A phenylalanine near the C-terminus of uridine phosphorylase, a nucleoside-cleaving enzyme here taken from the Terrabacteria group, is the most distinctive residue of the target site. With neighbouring helical residues it forms a hydrophobic patch beside a broader, more polar surface of loops. A 79-residue minibinder against this site was mutated in successive rounds, each applied by a script to the best design so far, termed the current lead. All structures and outcomes were computed predictions, and none was tested experimentally.

The target sequence was: MSKTPTPHINAKKEDIAKIVLMPGDPLRAKKIAEVYLENVKLVNEVRNMFIYTGTYKGIEVTIAGSGMGCPSIGIYSYELFKFYDVDYIIRVGSGGSYNENINVYDIYNVKEAFGESNYAKIAANIDSNIIESGQDLFNKIEMVAANKGIKTHKGRCHSSDVFYRYDDSMNFAKQNKLDVVEMESYALFANAIVTNKQAACLLTISDSFITNEATTAEERQNNFMQMIELALDTALELK

The starting binder sequence was: NRKEILREIFDVEYMIDNVERQLDAVEVRLDRAKRSGDGSEENRELIEFLERRYERLERRLERLQERLRELERELEAAR

In the starting model, the binder's first helix placed F10, D11 and Y14 against that phenylalanine, target F224, and ran on towards target F163 and Y164. The second helix presented several arginines to the region around target D207 and E213.

The first round introduced R56H, which was predicted to be neutral and was not retained. On the second helix, the arginine had hydrogen-bonded to target N212. Histidine stayed against that residue without the bond, suggesting that the bond contributed little.

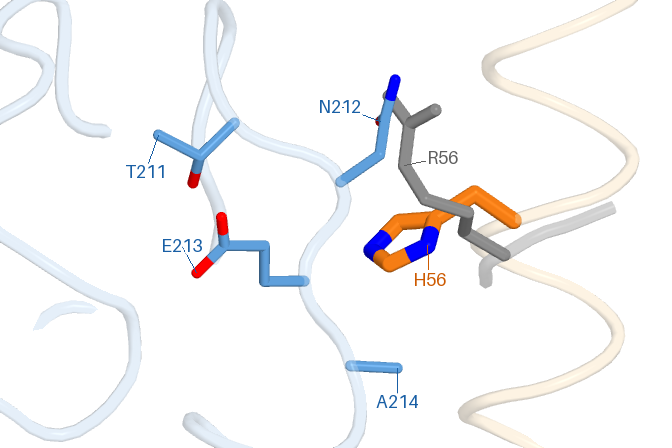
Binder mutation R56H near target N212 and E213, with the old side chain in gray, the new one in orange and target residues in blue. Here and below, any dashes link polar atoms that lie close in one sampled model; only those that persist from model to model count as bonds in the text.

With D11N, the modelled interface improved, and this variant became the current lead. The aspartate had hydrogen-bonded to the backbone of target F224 and M225, whereas asparagine bonded to target N222, and binder Y14 and N18 lost their bonds to target S94. The contacts alone did not explain the gain, although a neutral amide may be less costly to bury than a carboxylate.

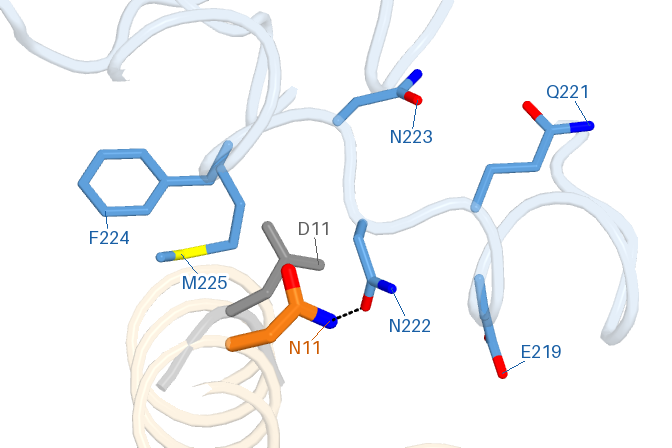
Binder mutation D11N beside target N222, F224 and M225.

M15N, one helical turn further along, was predicted to be beneficial and was carried forward. In the current lead, methionine had rested against target E219; asparagine lay against target Y105 instead, while binder Y14 gained a hydrogen bond to target T204. A short polar side chain may have fitted more easily among these loops.

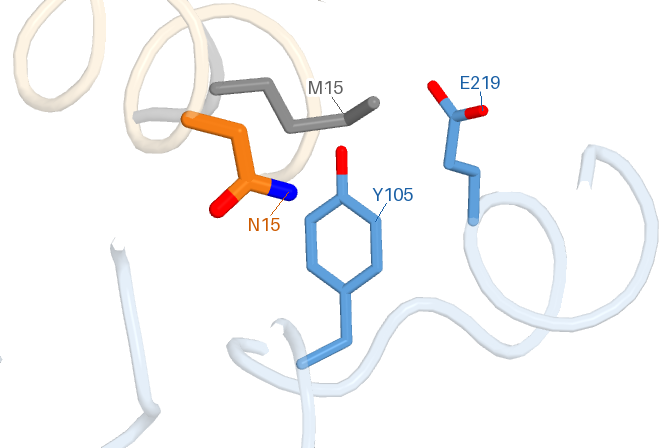
Binder mutation M15N with target Y105 and E219.

Round four combined Q22E+F49Y, and the pair ranked better, so both mutations were kept. Where glutamine had only grazed the target, glutamate hydrogen-bonded to target S206, despite approaching the like charge of D207. On the second helix, tyrosine exchanged the phenylalanine's packing against target F209 for a hydrogen bond to its backbone. Binder N11 also gained bonds to target Q221 and N223. Neither mutation could be credited separately.

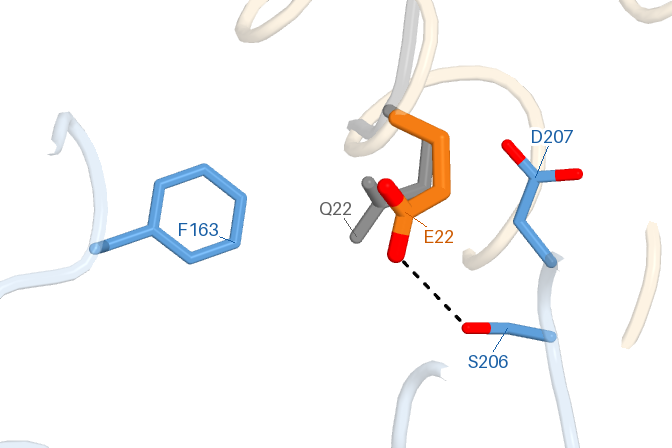
Binder mutation Q22E among target F163, S206 and D207.

The modelled interface deteriorated under L57Y+R60V, and this second-helix pair was discarded. Tyrosine hydrogen-bonded to target D207, which leucine had simply leaned against. Valine, however, barely reached target Y105 and gave up the arginine's salt bridge to target D207, backbone bond to S206 and contact with V104. Those losses were a plausible cause, though the tyrosine may have shared responsibility.

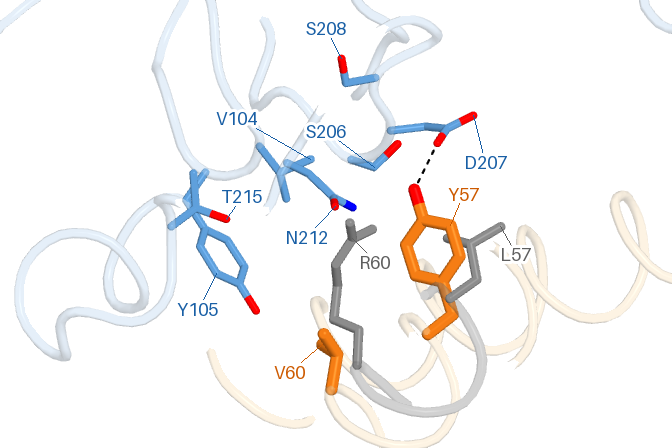
Binder mutations L57Y+R60V near target V104, Y105, S206 and D207.

N11Y was expected to give a much weaker binder and was rejected. By this stage, binder N11 hydrogen-bonded to the backbone of target Q221, N223, F224 and M225, as well as to the N223 side chain. Tyrosine replaced this network with a bond to the backbone of target N222. The ring was probably too bulky for a place where a compact amide could both donate and accept hydrogen bonds.

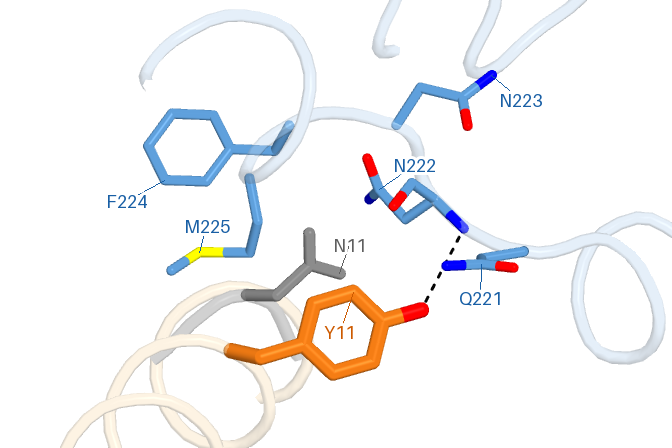
Binder mutation N11Y against the target segment from Q221 to M225.

In round seven, R32W ranked about level with the current lead, which stayed in place. Arginine and tryptophan both lay against target Y166, far along the binder's first helix, so either large side chain appeared adequate at this edge of the interface.

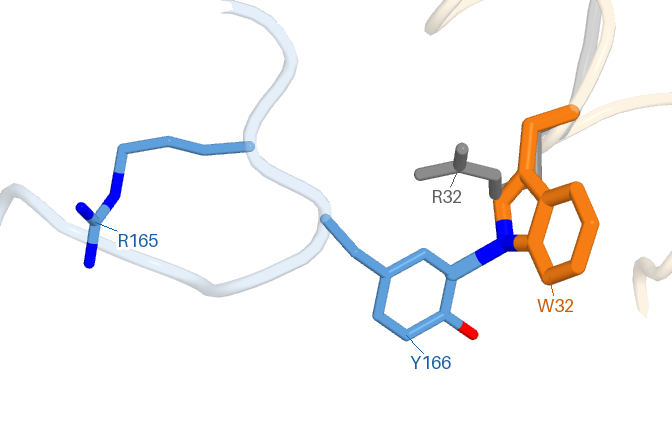
Binder mutation R32W beside target R165 and Y166.

The first-helix pair V12Y+R29A was predicted to be neutral and was not adopted. Unlike valine, tyrosine reached the target, lying against R220 and bonding to the backbone of Q221. Alanine surrendered the arginine's contacts with target D167 and D168. The gain and loss may have cancelled, or both may have been minor.

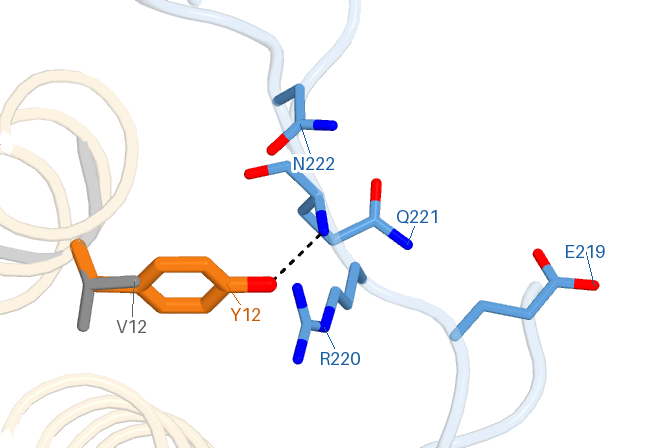
Binder mutation V12Y near target R220 and Q221.

Next came R7I+L57A, which ranked worse and was set aside. Early in the first helix, isoleucine preserved contact with target V35 and M225 but lacked the arginine's hydrogen bond to the V35 backbone and its contact with Y36. Alanine no longer reached target D207. Since both helices lost interactions, either mutation could have caused the decline.

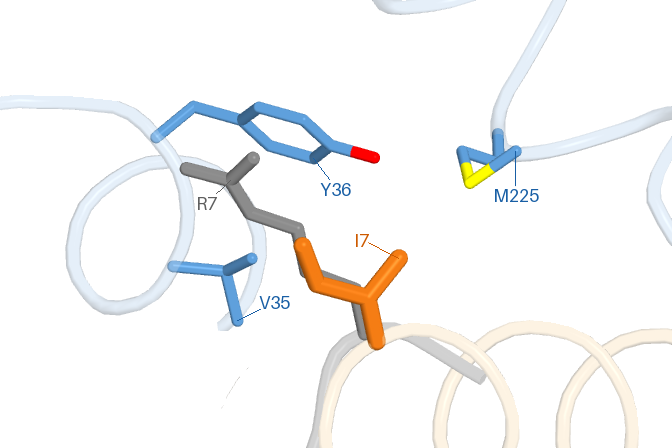
Binder mutation R7I with target V35, Y36 and M225.

E4K+R60Y was predicted to be strongly deleterious and went no further. Binder position 4 made no lasting target contact with either side chain. At position 60, tyrosine hydrogen-bonded to target Y105 but abandoned V104, S206 and D207, and binder N11 also lost its bonds to target N223. Together with round five, this suggested that the acidic loop favored a long, positively charged side chain, although R60 was never replaced alone.

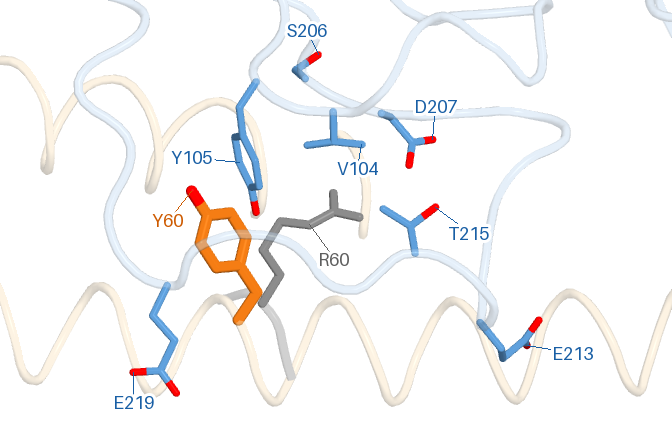
Binder mutation R60Y among target V104, Y105, S206 and D207.

Round eleven tested E22F, which was predicted to be harmless but did not displace the current lead. Phenylalanine lay against target S206 and D207, removing both the glutamate's hydrogen bond to S206 and its like-charge approach to D207. These effects may have offset each other.

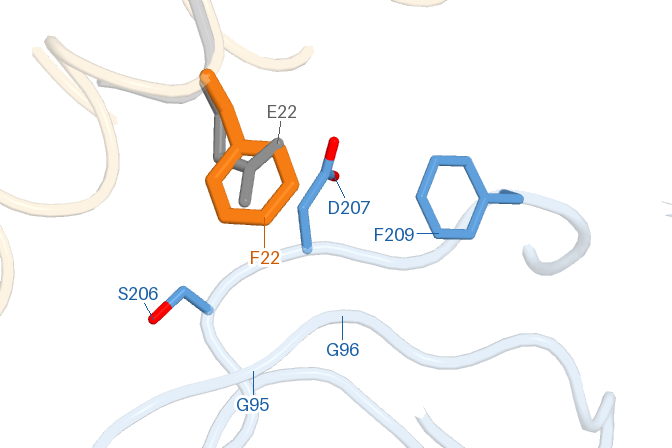
Binder mutation E22F beside target S206, D207 and F209.

E13R+E22I left the ranking essentially unchanged, and neither mutation was kept. Reversing the charge at binder position 13 removed a salt bridge to target K31, while isoleucine settled against target S206 and D207 much as phenylalanine had. The salt bridge thus seemed dispensable, at least in this combination.

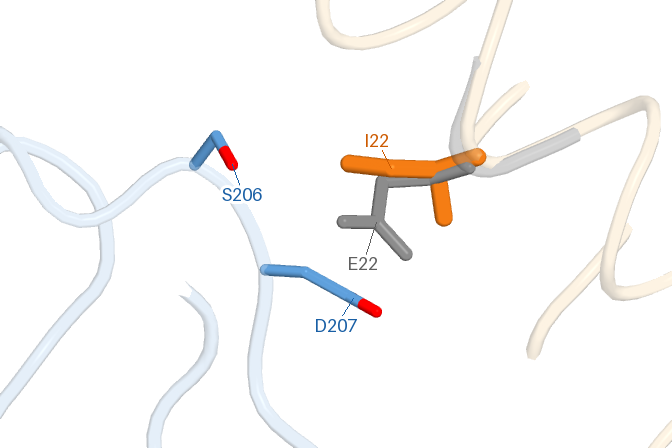
Binder mutation E22I with target S206 and D207.

For R21M+V28L, the prediction was again neutral, and the current lead stood. Methionine lost the arginine's contact with target F163, and leucine only brushed target Y164, against which valine had packed. These first-helix contacts with the aromatic loop appeared to carry little weight.

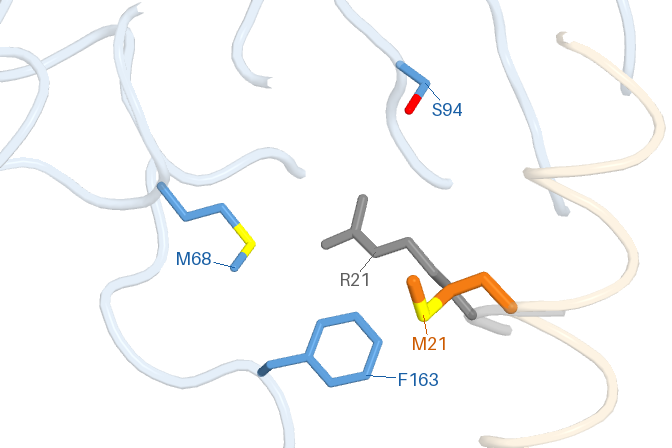
Binder mutation R21M near target M68, S94 and F163.

Round fourteen introduced E8Y+F10M, which was expected to give a stronger binder and became the current lead. Tyrosine traded the glutamate's salt bridge with target R220 for packing against target M225. Methionine kept the phenylalanine's contacts with target K31, I32, V35 and F224, but not those with R28 and Y36. Elsewhere, binder D17 gained a salt bridge to target R28, and binder R67 exchanged a like-charge approach to target R220 for a hydrogen bond to Q221. A better fit to the hydrophobic patch was one possible explanation, but the mutations were not tested apart.

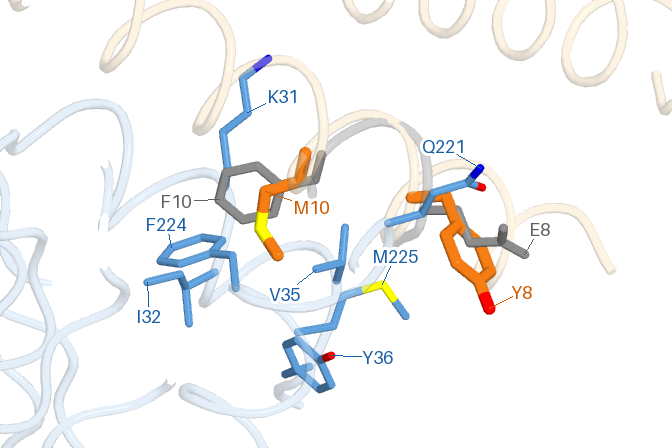
Binder mutations E8Y+F10M against target K31, I32, V35, F224 and M225.

L64H, on the second helix, ranked about the same and was not taken forward. Histidine packed against and hydrogen-bonded to target Y105, which leucine had scarcely reached. Binder N15 lost its own contact with that tyrosine, so one interaction may merely have replaced another.

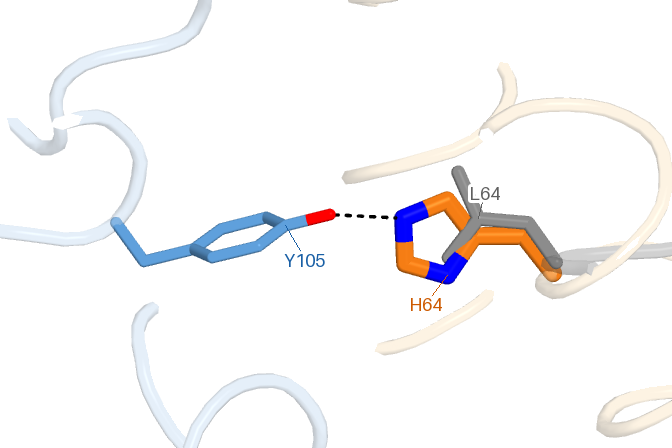
Binder mutation L64H beside target Y105.

The single mutation R7P was predicted to be harmful and was dropped. Like isoleucine earlier, proline still touched target V35 and M225 but lost Y36 and the bond to the V35 backbone. The shared loss supported a role for the arginine, although proline may also have disturbed the binder's helix.

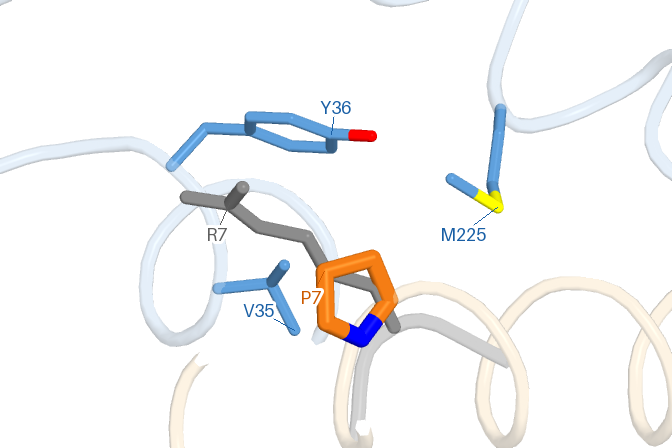
Binder mutation R7P near target V35, Y36 and M225.

With E22I+R53K, the modelled interface held steady, and the current lead was retained. Isoleucine again rested against target S206 and D207. On the second helix, lysine preserved the arginine's salt bridge to target D207 and swapped contact with F209 for a bond to the S208 backbone. Either positive side chain seemed to serve at this position.

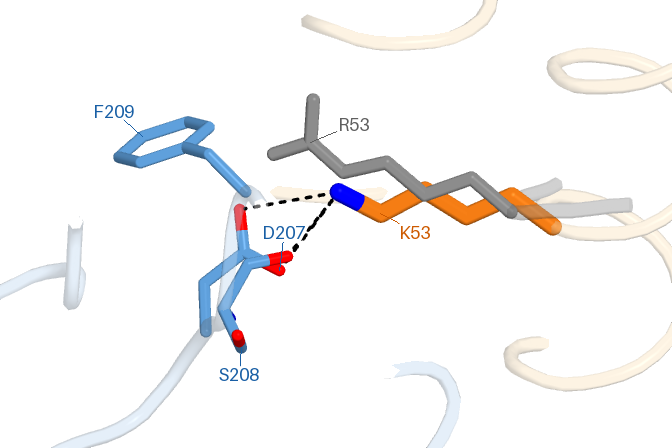
Binder mutation R53K with target D207, S208 and F209.

In round eighteen, V28Y+L64R ranked worse and was rejected. Tyrosine lay against target Y164 as valine had, while arginine added a salt bridge to target E219 and a hydrogen bond to Q221. However, binder N15 lost contact with target Y105, and binder R29 lost its salt bridge to target D168. These indirect losses may have outweighed the new bonds, but the contacts did not establish which mutation was responsible.

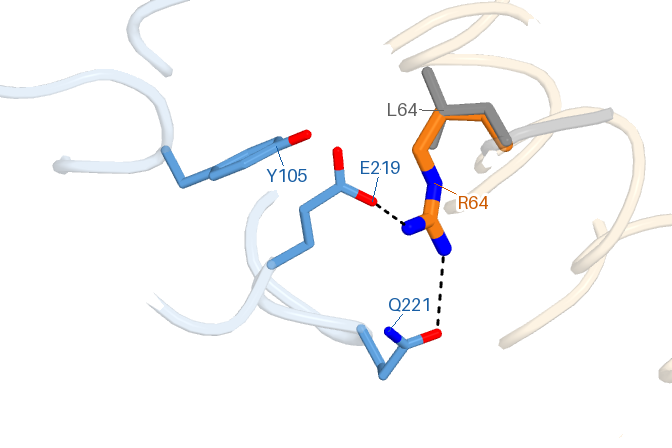
Binder mutation L64R among target Y105, E219 and Q221.

The best design overall was therefore that of round fourteen, which carried E8Y+F10M+D11N+M15N+Q22E+F49Y. It ranked far better than the starting binder, and its interface was predicted with confidence.

Its sequence was: NRKEILRYIMNVEYNIDNVERELDAVEVRLDRAKRSGDGSEENRELIEYLERRYERLERRLERLQERLRELERELEAAR

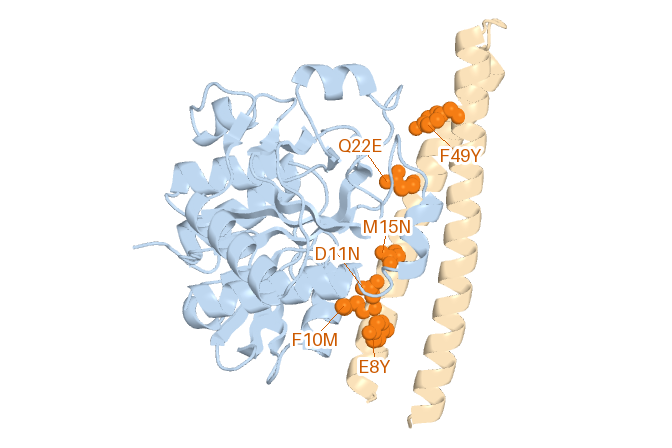
The whole final complex, with the target in pale blue, the binder in pale orange and side chains that differ from the start as orange spheres.

Taken together, the predictions favored a binder anchored around target F224. The clearest preferences were for asparagine at binder position 11, bonding to the target backbone between Q221 and M225, and at position 15, beside target Y105 and N223. Around these, the models favored binder R7 against target V35 and Y36, and the binder pair Y8 and M10 on the hydrophobic patch. Binder Y14 also sat against target F224 but was never varied. Along the second helix, the predictions favored positive charge facing target D207, with arginine at binder position 60 and either arginine or lysine at 53. Binder E22 and Y49 were predicted to be helpful together, although position 22 also accepted hydrophobic side chains.

The predictions argued against a bulky ring at binder position 11, against proline at 7 and, on the evidence of paired mutations only, against replacing R60 or L57. Extra contacts from binder positions 12 and 64 brought no predicted benefit in the variants tried, so the models appeared to reward well-placed polar bonds and close packing at the core of the site more than added contacts at its edges.